# Mutations in an antibody Fv directed at prophage P1 protein 12

The binder covers a short loop and its flanking helices on prophage P1 protein 12, a phage transcription regulator from Lactobacillales. All structures and binding effects described here are computed, not measured.

Target sequence: MTYTLRIRELRQKLGLSQSALADKSGVPQTTISAIESGTNLTYETAKKLARALGVSTDELSVEVTE

Starting Fv: VH: QVQLQQPGAELVKPGASVKLSCKASGYTFTFYALNWVKQRPGQGLEWIGNIDPDEGDTHYNEKFKNKATLTVDTSSSTAYMQLSSLTSDDSAVYYCANHEMYLFYWGQGTLVTVSA VL: DIVMTQAAPSVPVTPGESVSISCRSSKSVSDSFGLSSLYWFLQRPGQSPQLLIYRISTRASGVPDRFSGSGSGTAFTLRISRVEAEDVGVYYCLQQDGIPLTFGAGTKLELK

The two are predicted to dock like this:
């Protein structure tokens, strides 16, 4: 079971740049850039991004089959 | 107040290129994607593509991938669309629209007329 | 591409009537977590489009409550109660679930 983060997808669906998401979430832009490039995120950061994107933390990822 | 300023008209010859501008004001230019939309006279709306002005990421409708090139100049808060190899099918109004969350704010459009 | 179909190219109305405008998509327009990207725009004669409804049913700021949106999956409806003269124009649906973003062909609301 593998999970893929949807943060870039959700951000782009809302028309937001990384800088706009940083401003809205309080998460540094460089942290968002790293997460979108494959860095794991803390639970606290996940909650901040989910709140800014208007989704739950579970909605930040999608399960990928194999 | 969000404003997207576009020139009213461009008259161009077949085979040439044109670079359409969309000057933004009233918001932080690098925060929100800019979309471009085509409307032929008496016809519906057709999405061309968008650009993220922060990193320059683009998404194109495949139909326009070899026709349109989207760029930005962040120092002047201006988005550009270059249309190449113009034909009469390219005669249309071209709108820019910013995308802020679920909201879209539209420019007034540029009428491009391709005429020999 | 997700095809958006507005079956009626025009709808004649008398002021004060209520009308519904339909939009259907070739695929479901809703992500797996309900973040719906279905919009309605009005383009009045000689004007650029203006946003009426986003997320299927949420009215944009300043849009009168006689405009309402509904639907799910592949079938969506814009309802206009008590049509007024300023409601004439072309109504477009737009999906943003997939790339490319696609509009319906438009439905022109005309006064009889």
């Amino acid at each position: 079971m593998t999970y893929t983060l949807r943060i870039r997808e959700l951000r782009q669906k809302l028309g937001l740049s990384q800088s706009a998401l940083a401003d809205k979430s309080g998460v540094p832009q460089t942290t968002i850039s790293a997460i979108e490039s494959g860095t794991n995120l803390t639970y606290e950061t996940a909650k901040k991004l989910a709140r800014a994107l208007g989704v739950s933390t579970d909605e930040l990822s999608v399960e990928v089959t194999e | 107040q969000v404003q997207l300023q576009q020139p009213g008209a461009e008259l161009v010859k077949p085979g040439a290129s044109v670079k359409l501008s969309c000057k933004a004001s009233g918001y932080t230019f690098t925060f929100y994607a800019l979309n471009w939309v085509k409307q032929r006279p008496g016809q519906g709306l057709e999405w061309i593509g968008n650009i993220d002005p922060d990193e320059g990421d683009t998404h194109y409708n495949e139909k326009f991938k070899n026709k349109a090139t989207l760029t930005v100049d962040t120092s002047s808060s201006t988005a550009y669309m270059q249309l190449s190899s113009l034909t009469s099918d390219d005669s249309a109004v071209y709108y820019c629209a910013n995308h802020e969350m679920y909201l879209f704010y539209w420019g007034q459009g540029t009428l491009v007329t391709v005429s020999a | 591409d997700i095809v958006m179909t507005q079956a009626a190219p025009s709808v004649p109305v008398t002021p004060g009537e209520s009308v519904s405008i339909s939009c259907r998509s070739s695929k479901s327009v809703s992500d797996s977590f309900g973040l719906s990207s279905l919009y309605w725009f009005l383009q009045r004669p000689g004007q650029s489009p203006q946003l009426l409804i986003y997320r299927i049913s949420t009215r944009a700021s300043g849009v009168p409550d006689r405009f309402s949106g509904s639907g799910s999956g592949t079938a969506f409806t814009l309802r206009i109660s008590r049509v007024e003269a300023e409601d004439v124009g072309v109504y477009y649906c737009l999906q943003q679930d997939g790339i490319p973003l696609t509009f319906g062909a438009g439905t022109k609301l005309e006064l009889k």

Numbering is sequential along each chain. Binder residues carry the prefix VH or VL, and unprefixed residues belong to the target. The VH loops surround the segment from Leu14 to Ser19, while VL reaches Arg6, Lys13 and Glu59. Each candidate derives from the best design so far, called the incumbent, and is compared with it.

## Candidate 1: VH Y32E and VH Y102T

VH Tyr32 in CDR-H1 packs against Leu16, and VH Tyr102 in CDR-H3 against Leu14. Judged against the incumbent, the double mutant's predicted hold is far looser. No reliable pose emerges. Removing aromatic cover from the leucines is a plausible cause, but the mutations cannot be assessed separately.

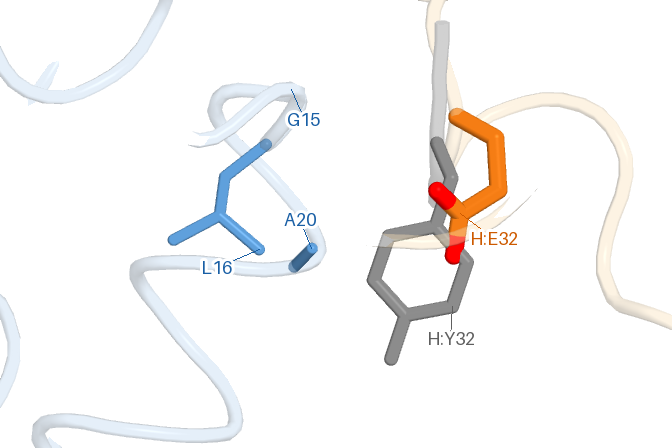
VH Y32E near Gly15, Leu16 and Ala20, with the old side chain gray, the new one orange and target residues blue. Dashes in these pictures mark polar contacts in a single prediction; only those that persist from model to model count as bonds in the text.

## Candidate 2: VH D54E

VH Asp54 in CDR-H2 lies against Ser17 and hydrogen-bonds to the backbone and side chain of Ser19. The mutant is predicted to associate more readily and becomes the incumbent. Glutamate keeps these contacts, packs against Ser19 and also bonds to the Gln18 backbone. Its extra methylene probably brings the carboxylate closer to the start of the helix, where free backbone NH groups suit an acid.

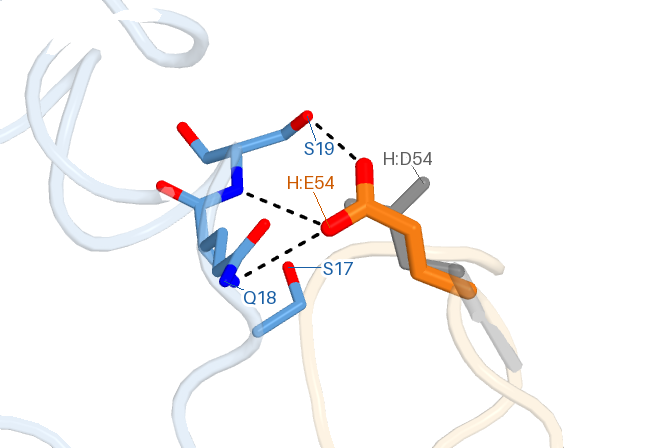
VH D54E with Ser17, Gln18 and Ser19.

## Candidate 3: VH Y32R and VH D57G

VH Tyr32 covers Leu16, while VH Asp57 in CDR-H2 forms a salt bridge with Arg8 and a hydrogen bond with Gln12. Predicted affinity falls sharply. The arginine only grazes Gly15, and the glycine makes no lasting contact. VH Phe31 also loses a backbone hydrogen bond to Ser17, and the VL contacts rearrange. Either mutation could contribute.

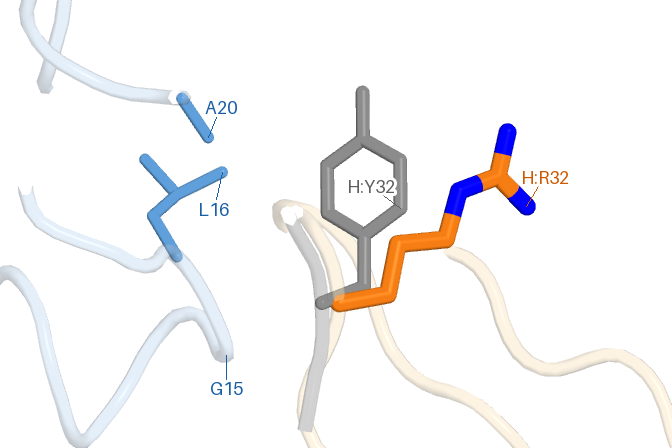
VH Y32R with Gly15, Leu16 and Ala20.

## Candidate 4: VL F33Y and VL D97R

VL Phe33 in CDR-L1 rests on Arg6 and Glu59, and VL Asp97 in CDR-L3 pairs with Lys13. With both mutations, computed binding comes out about equal to the incumbent's. The tyrosine packs against Arg6 and Leu10 and hydrogen-bonds to Glu9 and the Arg6 backbone. The salt bridge gives way to a backbone hydrogen bond with Lys13, and VL Leu35 leaves Leu10. Gains and losses may cancel.

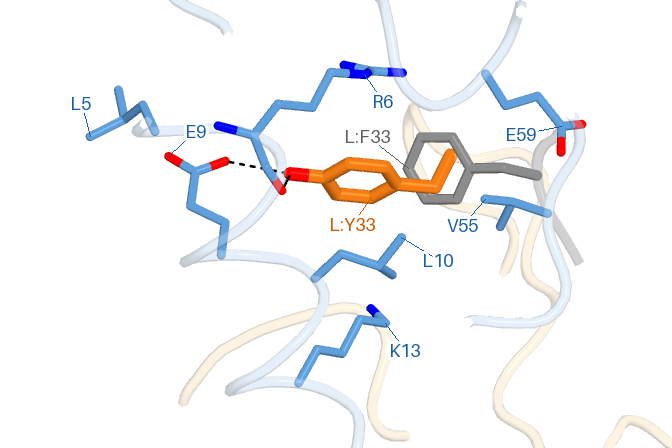
VL F33Y with nearby residues including Arg6, Glu9, Leu10 and Glu59.

## Candidate 5: VL D31I

In the incumbent, VL Asp31 in CDR-L1 forms a salt bridge with Lys13. According to the model, isoleucine leaves binding essentially unaffected. It has no stable target contact, but VL Asp97 gains a backbone hydrogen bond to Lys13. With that second aspartate available, the lost bridge may be redundant.

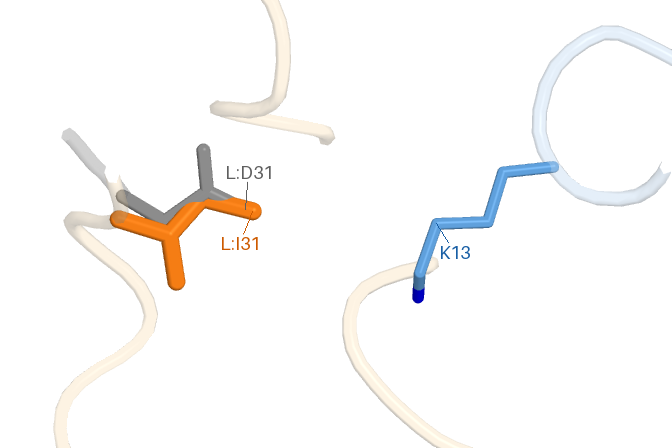
VL D31I with Lys13.

## Candidate 6: VH Y32Q

This mutation alone replaces the ring of VH Tyr32 that lies on Leu16. The resulting binder is predicted to be much looser than the incumbent. Glutamine merely brushes Gly15 and leaves Leu16 uncovered. A flexible polar side chain, even an uncharged one, appears to be a poor substitute for a broad aromatic face.

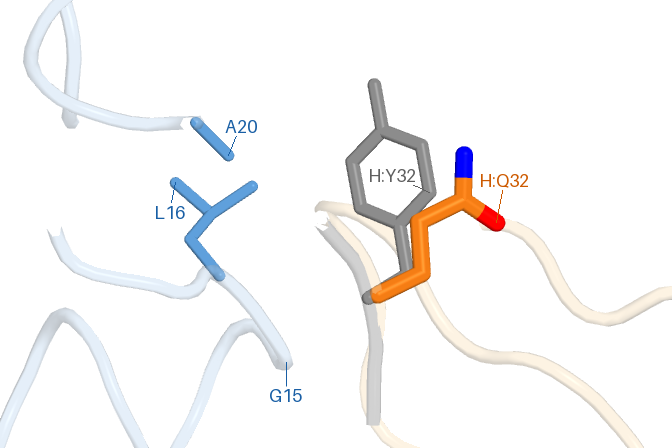
VH Y32Q with Gly15, Leu16 and Ala20.

## Candidate 7: VH F31Y

VH Phe31 in CDR-H1 bonds to Ser17 through its backbone and packs against Ser19, Ala20 and Asp23. The mutant's modelled hold is neither firmer nor looser. Tyrosine preserves these contacts and adds a hydrogen bond to Asp23, which may do little more than replace bonds to water.

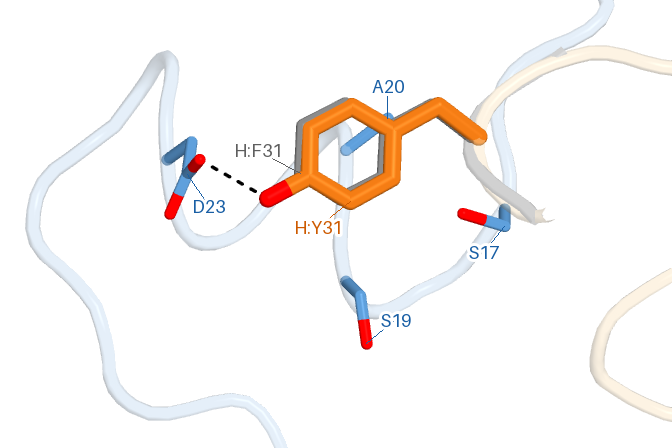
VH F31Y with Ser17, Ser19, Ala20 and Asp23.

## Candidate 8: VH E54H and VH H99F

VH Glu54 hydrogen-bonds to Gln18 and Ser19, and VH His99 in CDR-H3 packs against Leu14 and Gly15. The candidate is predicted to associate far less readily. Its pose is too uncertain to interpret. Loss of the helix-capping acid or crowding near Gly15 could be responsible.

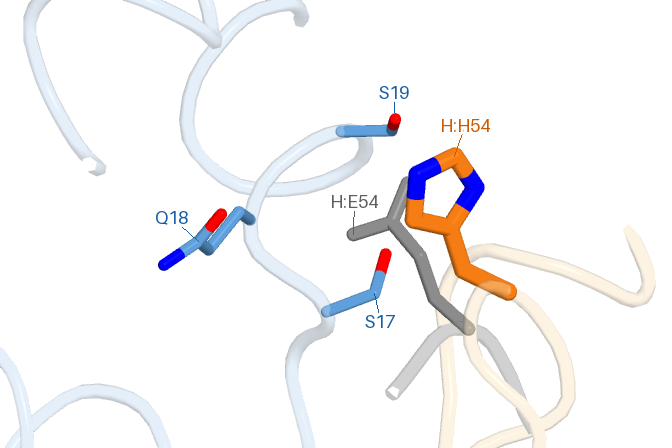
VH E54H with Ser17, Gln18 and Ser19.

## Candidate 9: VH T30Y

VH Thr30 in CDR-H1 hydrogen-bonds to Ser17 through its backbone. With tyrosine here, predicted affinity roughly matches the incumbent's. The bond persists, and the ring adds packing against Ser19. The position seems to contribute mainly through its backbone.

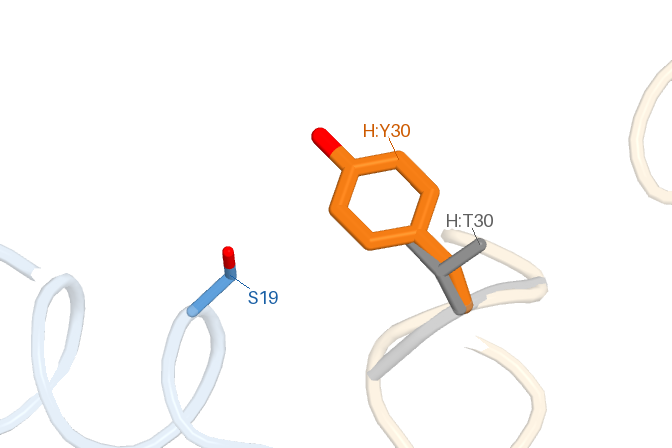
VH T30Y with Ser19.

## Candidate 10: VH D57Q

VH Asp57 engages Arg8 by a salt bridge and Gln12 by a hydrogen bond. With glutamine, computed binding comes out about the same. The amide hydrogen-bonds to both partners, suggesting that the charge is dispensable. Elsewhere, Lys13 exchanges its salt bridge with VL Asp31 for a bond to the VL Asp97 backbone.

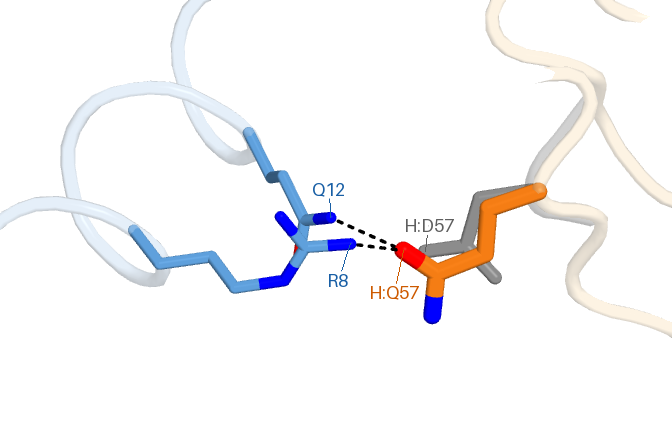
VH D57Q with Arg8 and Gln12.

## Candidate 11: VH Y32R

Arginine again replaces VH Tyr32 over Leu16, now with VH Asp57 intact. According to the model, this decreases binding. The arginine makes only glancing contact with Gly15, and the lost Ser17 bond and VL rearrangement of candidate 3 recur. Lost leucine packing is again the likely cause. The decline is smaller than in candidate 3, so VH D57G probably adds a cost there, perhaps by making its loop more flexible.

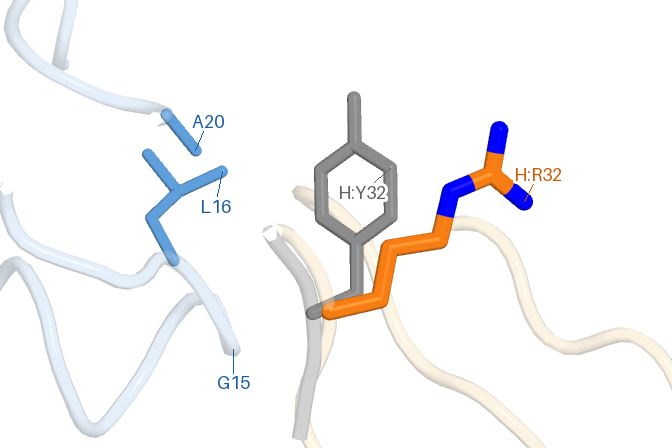
VH Y32R with Gly15, Leu16 and Ala20.

## Candidate 12: VH H99Q and VL L35D

VH His99 lies against Leu14 and Gly15, and VL Leu35 in CDR-L1 against Leu10 and Val55. This binder is predicted to be tighter and becomes the incumbent, adding both mutations to VH D54E. Glutamine retains the packing and hydrogen-bonds to the Lys13 backbone, whereas the aspartate has no persistent contact. VH Glu100 gains a salt bridge with Lys24, VL Phe33 reaches Asp58, and VL Asp31 releases Lys13. The new polar contacts of CDR-H3 may explain the gain, although neither mutation is tested alone.

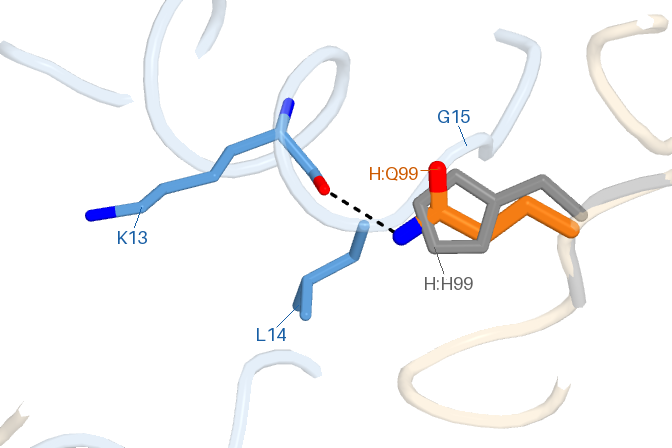
VH H99Q with Lys13, Leu14 and Gly15.

## Candidate 13: VH Y102F

VH Tyr102 packs against Leu14, and this mutation removes only its hydroxyl. Judged against the new incumbent, the predicted hold is looser. Phenylalanine no longer stays on Leu14, and the bridge from VH Glu100 to Lys24 disappears, though VH His59 gains packing against Gln12. The hydroxyl may help position CDR-H3, but the contacts do not show how.

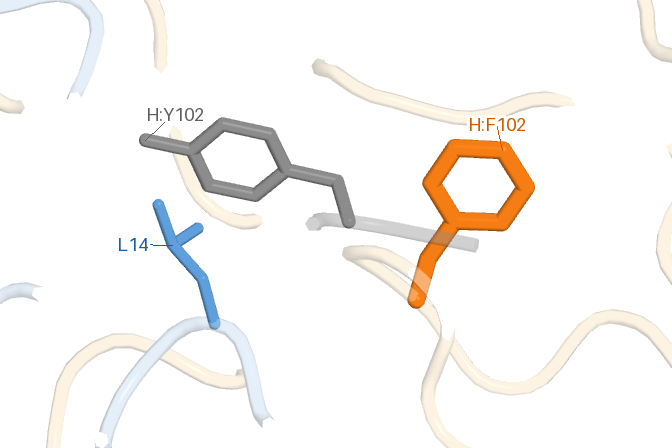
VH Y102F with Leu14.

## Candidate 14: VH M101G and VL F33K

VH Met101 in CDR-H3 forms a backbone-to-backbone hydrogen bond with Leu14 and packs against Leu14, Leu16 and Lys24. VL Phe33 rests on Asp58 and Glu59. The candidate is predicted to associate about as readily as the incumbent. Glycine keeps only the backbone bond, and lysine finds no steady partner. The VH Glu100 salt bridge is lost, while the VL Asp97 backbone bonds to Lys13. The contacts do not explain why so much lost packing is tolerated.

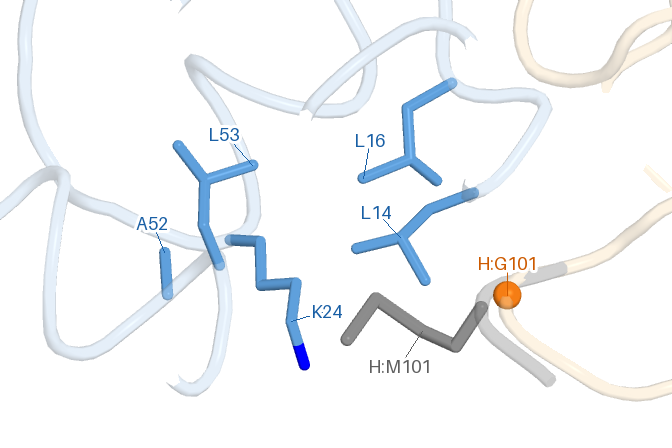
VH M101G with nearby residues including Leu14, Leu16 and Lys24.

## Candidate 15: VL D31Y

VL Asp31 now sits close to the like-charged Glu59. With tyrosine in its place, predicted affinity is about unchanged. The ring does not settle on the target, and VL Phe33 loses contact with Asp58. Any relief of repulsion appears to be small or offset.

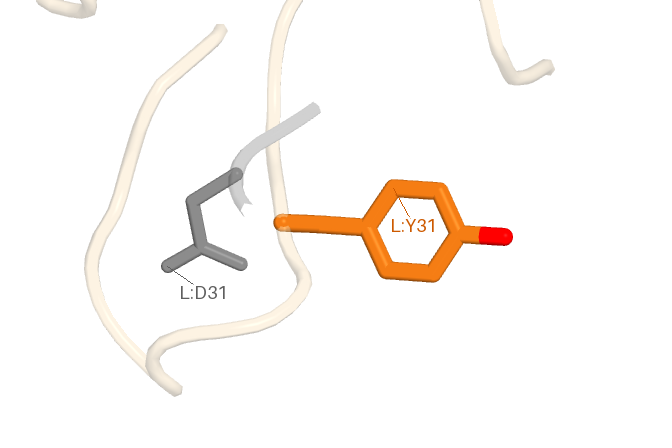
VL D31Y, with the previous binder overlaid on the new pose and no target residue near enough to draw.

## Candidate 16: VH F31I and VH H59T

VH Phe31 spans Ser19, Ala20 and Asp23 and bonds to Ser17, while VH His59 in CDR-H2 only skims Gln12. With these mutations, computed binding comes out far weaker. Isoleucine keeps the backbone bonds but none of the packing, and threonine makes no stable contact. VH Thr30 loses its bond to Ser17, although VL Ser37 gains one to Lys13. The missing ring is the likelier cause, but its effect is not isolated.

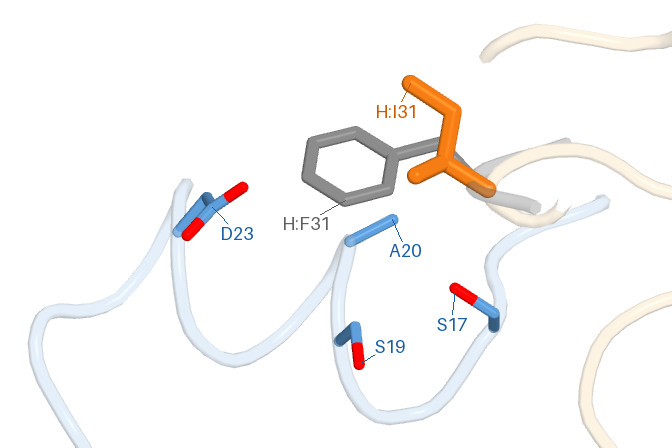
VH F31I with Ser17, Ser19, Ala20 and Asp23.

## Candidate 17: VH D57L

Leucine replaces VH Asp57, the partner of Arg8 and Gln12. According to the model, binding is essentially unaffected. Leucine makes only marginal contact with either residue, and VH Met101 gains packing against Leu53. As with glutamine, the salt bridge appears expendable, perhaps because neighbouring CDR-H2 acids also face the target's arginines.

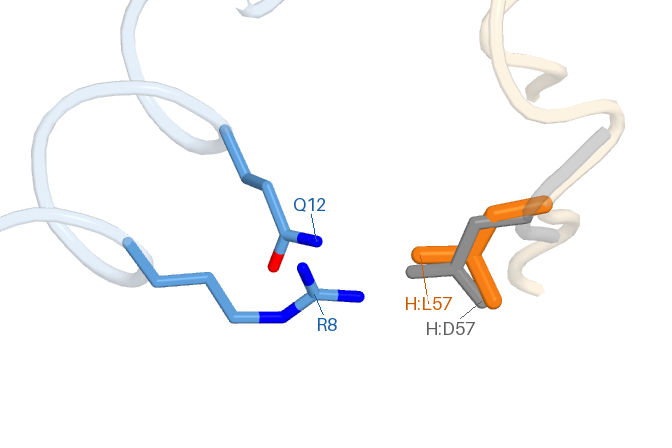
VH D57L with Arg8 and Gln12.

## The final design and what the target favors

The best design is candidate 12, carrying VH D54E, VH H99Q and VL L35D. Its interface is modelled with confidence, and it is predicted to bind far better than the starting Fv.

Final Fv: VH: QVQLQQPGAELVKPGASVKLSCKASGYTFTFYALNWVKQRPGQGLEWIGNIDPEEGDTHYNEKFKNKATLTVDTSSSTAYMQLSSLTSDDSAVYYCANQEMYLFYWGQGTLVTVSA VL: DIVMTQAAPSVPVTPGESVSISCRSSKSVSDSFGDSSLYWFLQRPGQSPQLLIYRISTRASGVPDRFSGSGSGTAFTLRISRVEAEDVGVYYCLQQDGIPLTFGAGTKLELK

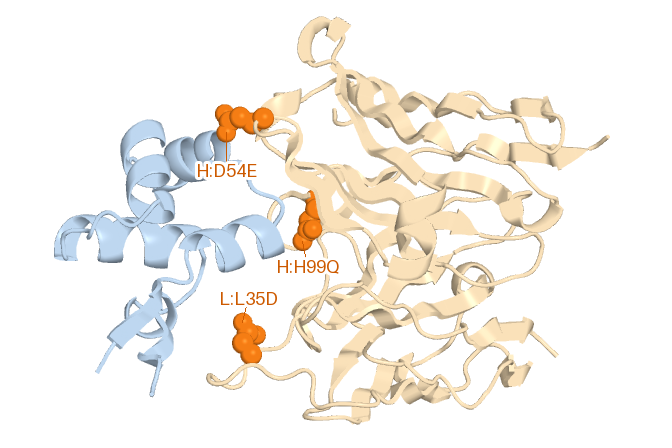
The final complex, with the target pale blue, the binder pale orange and side chains that differ from the start as orange spheres.

The predictions favor a binder anchored on the loop from Gly15 to Ser17 by backbone hydrogen bonds from VH Thr30, VH Phe31 and VH Ala33, with aromatic rings packed around it. Tyrosine is preferred at VH 32, over Leu16 and Ala20, and at VH 102, over Leu14. Either phenylalanine or tyrosine suits VH 31.

Glutamate is favored at VH 54, where it reaches the Gln18 and Ser19 backbone. Glutamine at VH 99, bonded to the Lys13 backbone, is favored in combination with VL Asp35. VH Asp52, VH Glu55 and VH Glu100 complement Arg11, Arg8 and Lys24, but are not mutated here.

The tested changes at VH 30 and VL 31, and glutamine or leucine at VH 57, make little predicted difference, and an added contact is no guarantee of gain. The predictions argue against polar or charged replacements for VH Tyr32 and against removing the VH Tyr102 hydroxyl. On evidence from paired mutations only, they also disfavor isoleucine at VH 31, glycine at VH 57, and VH His54 together with VH Phe99.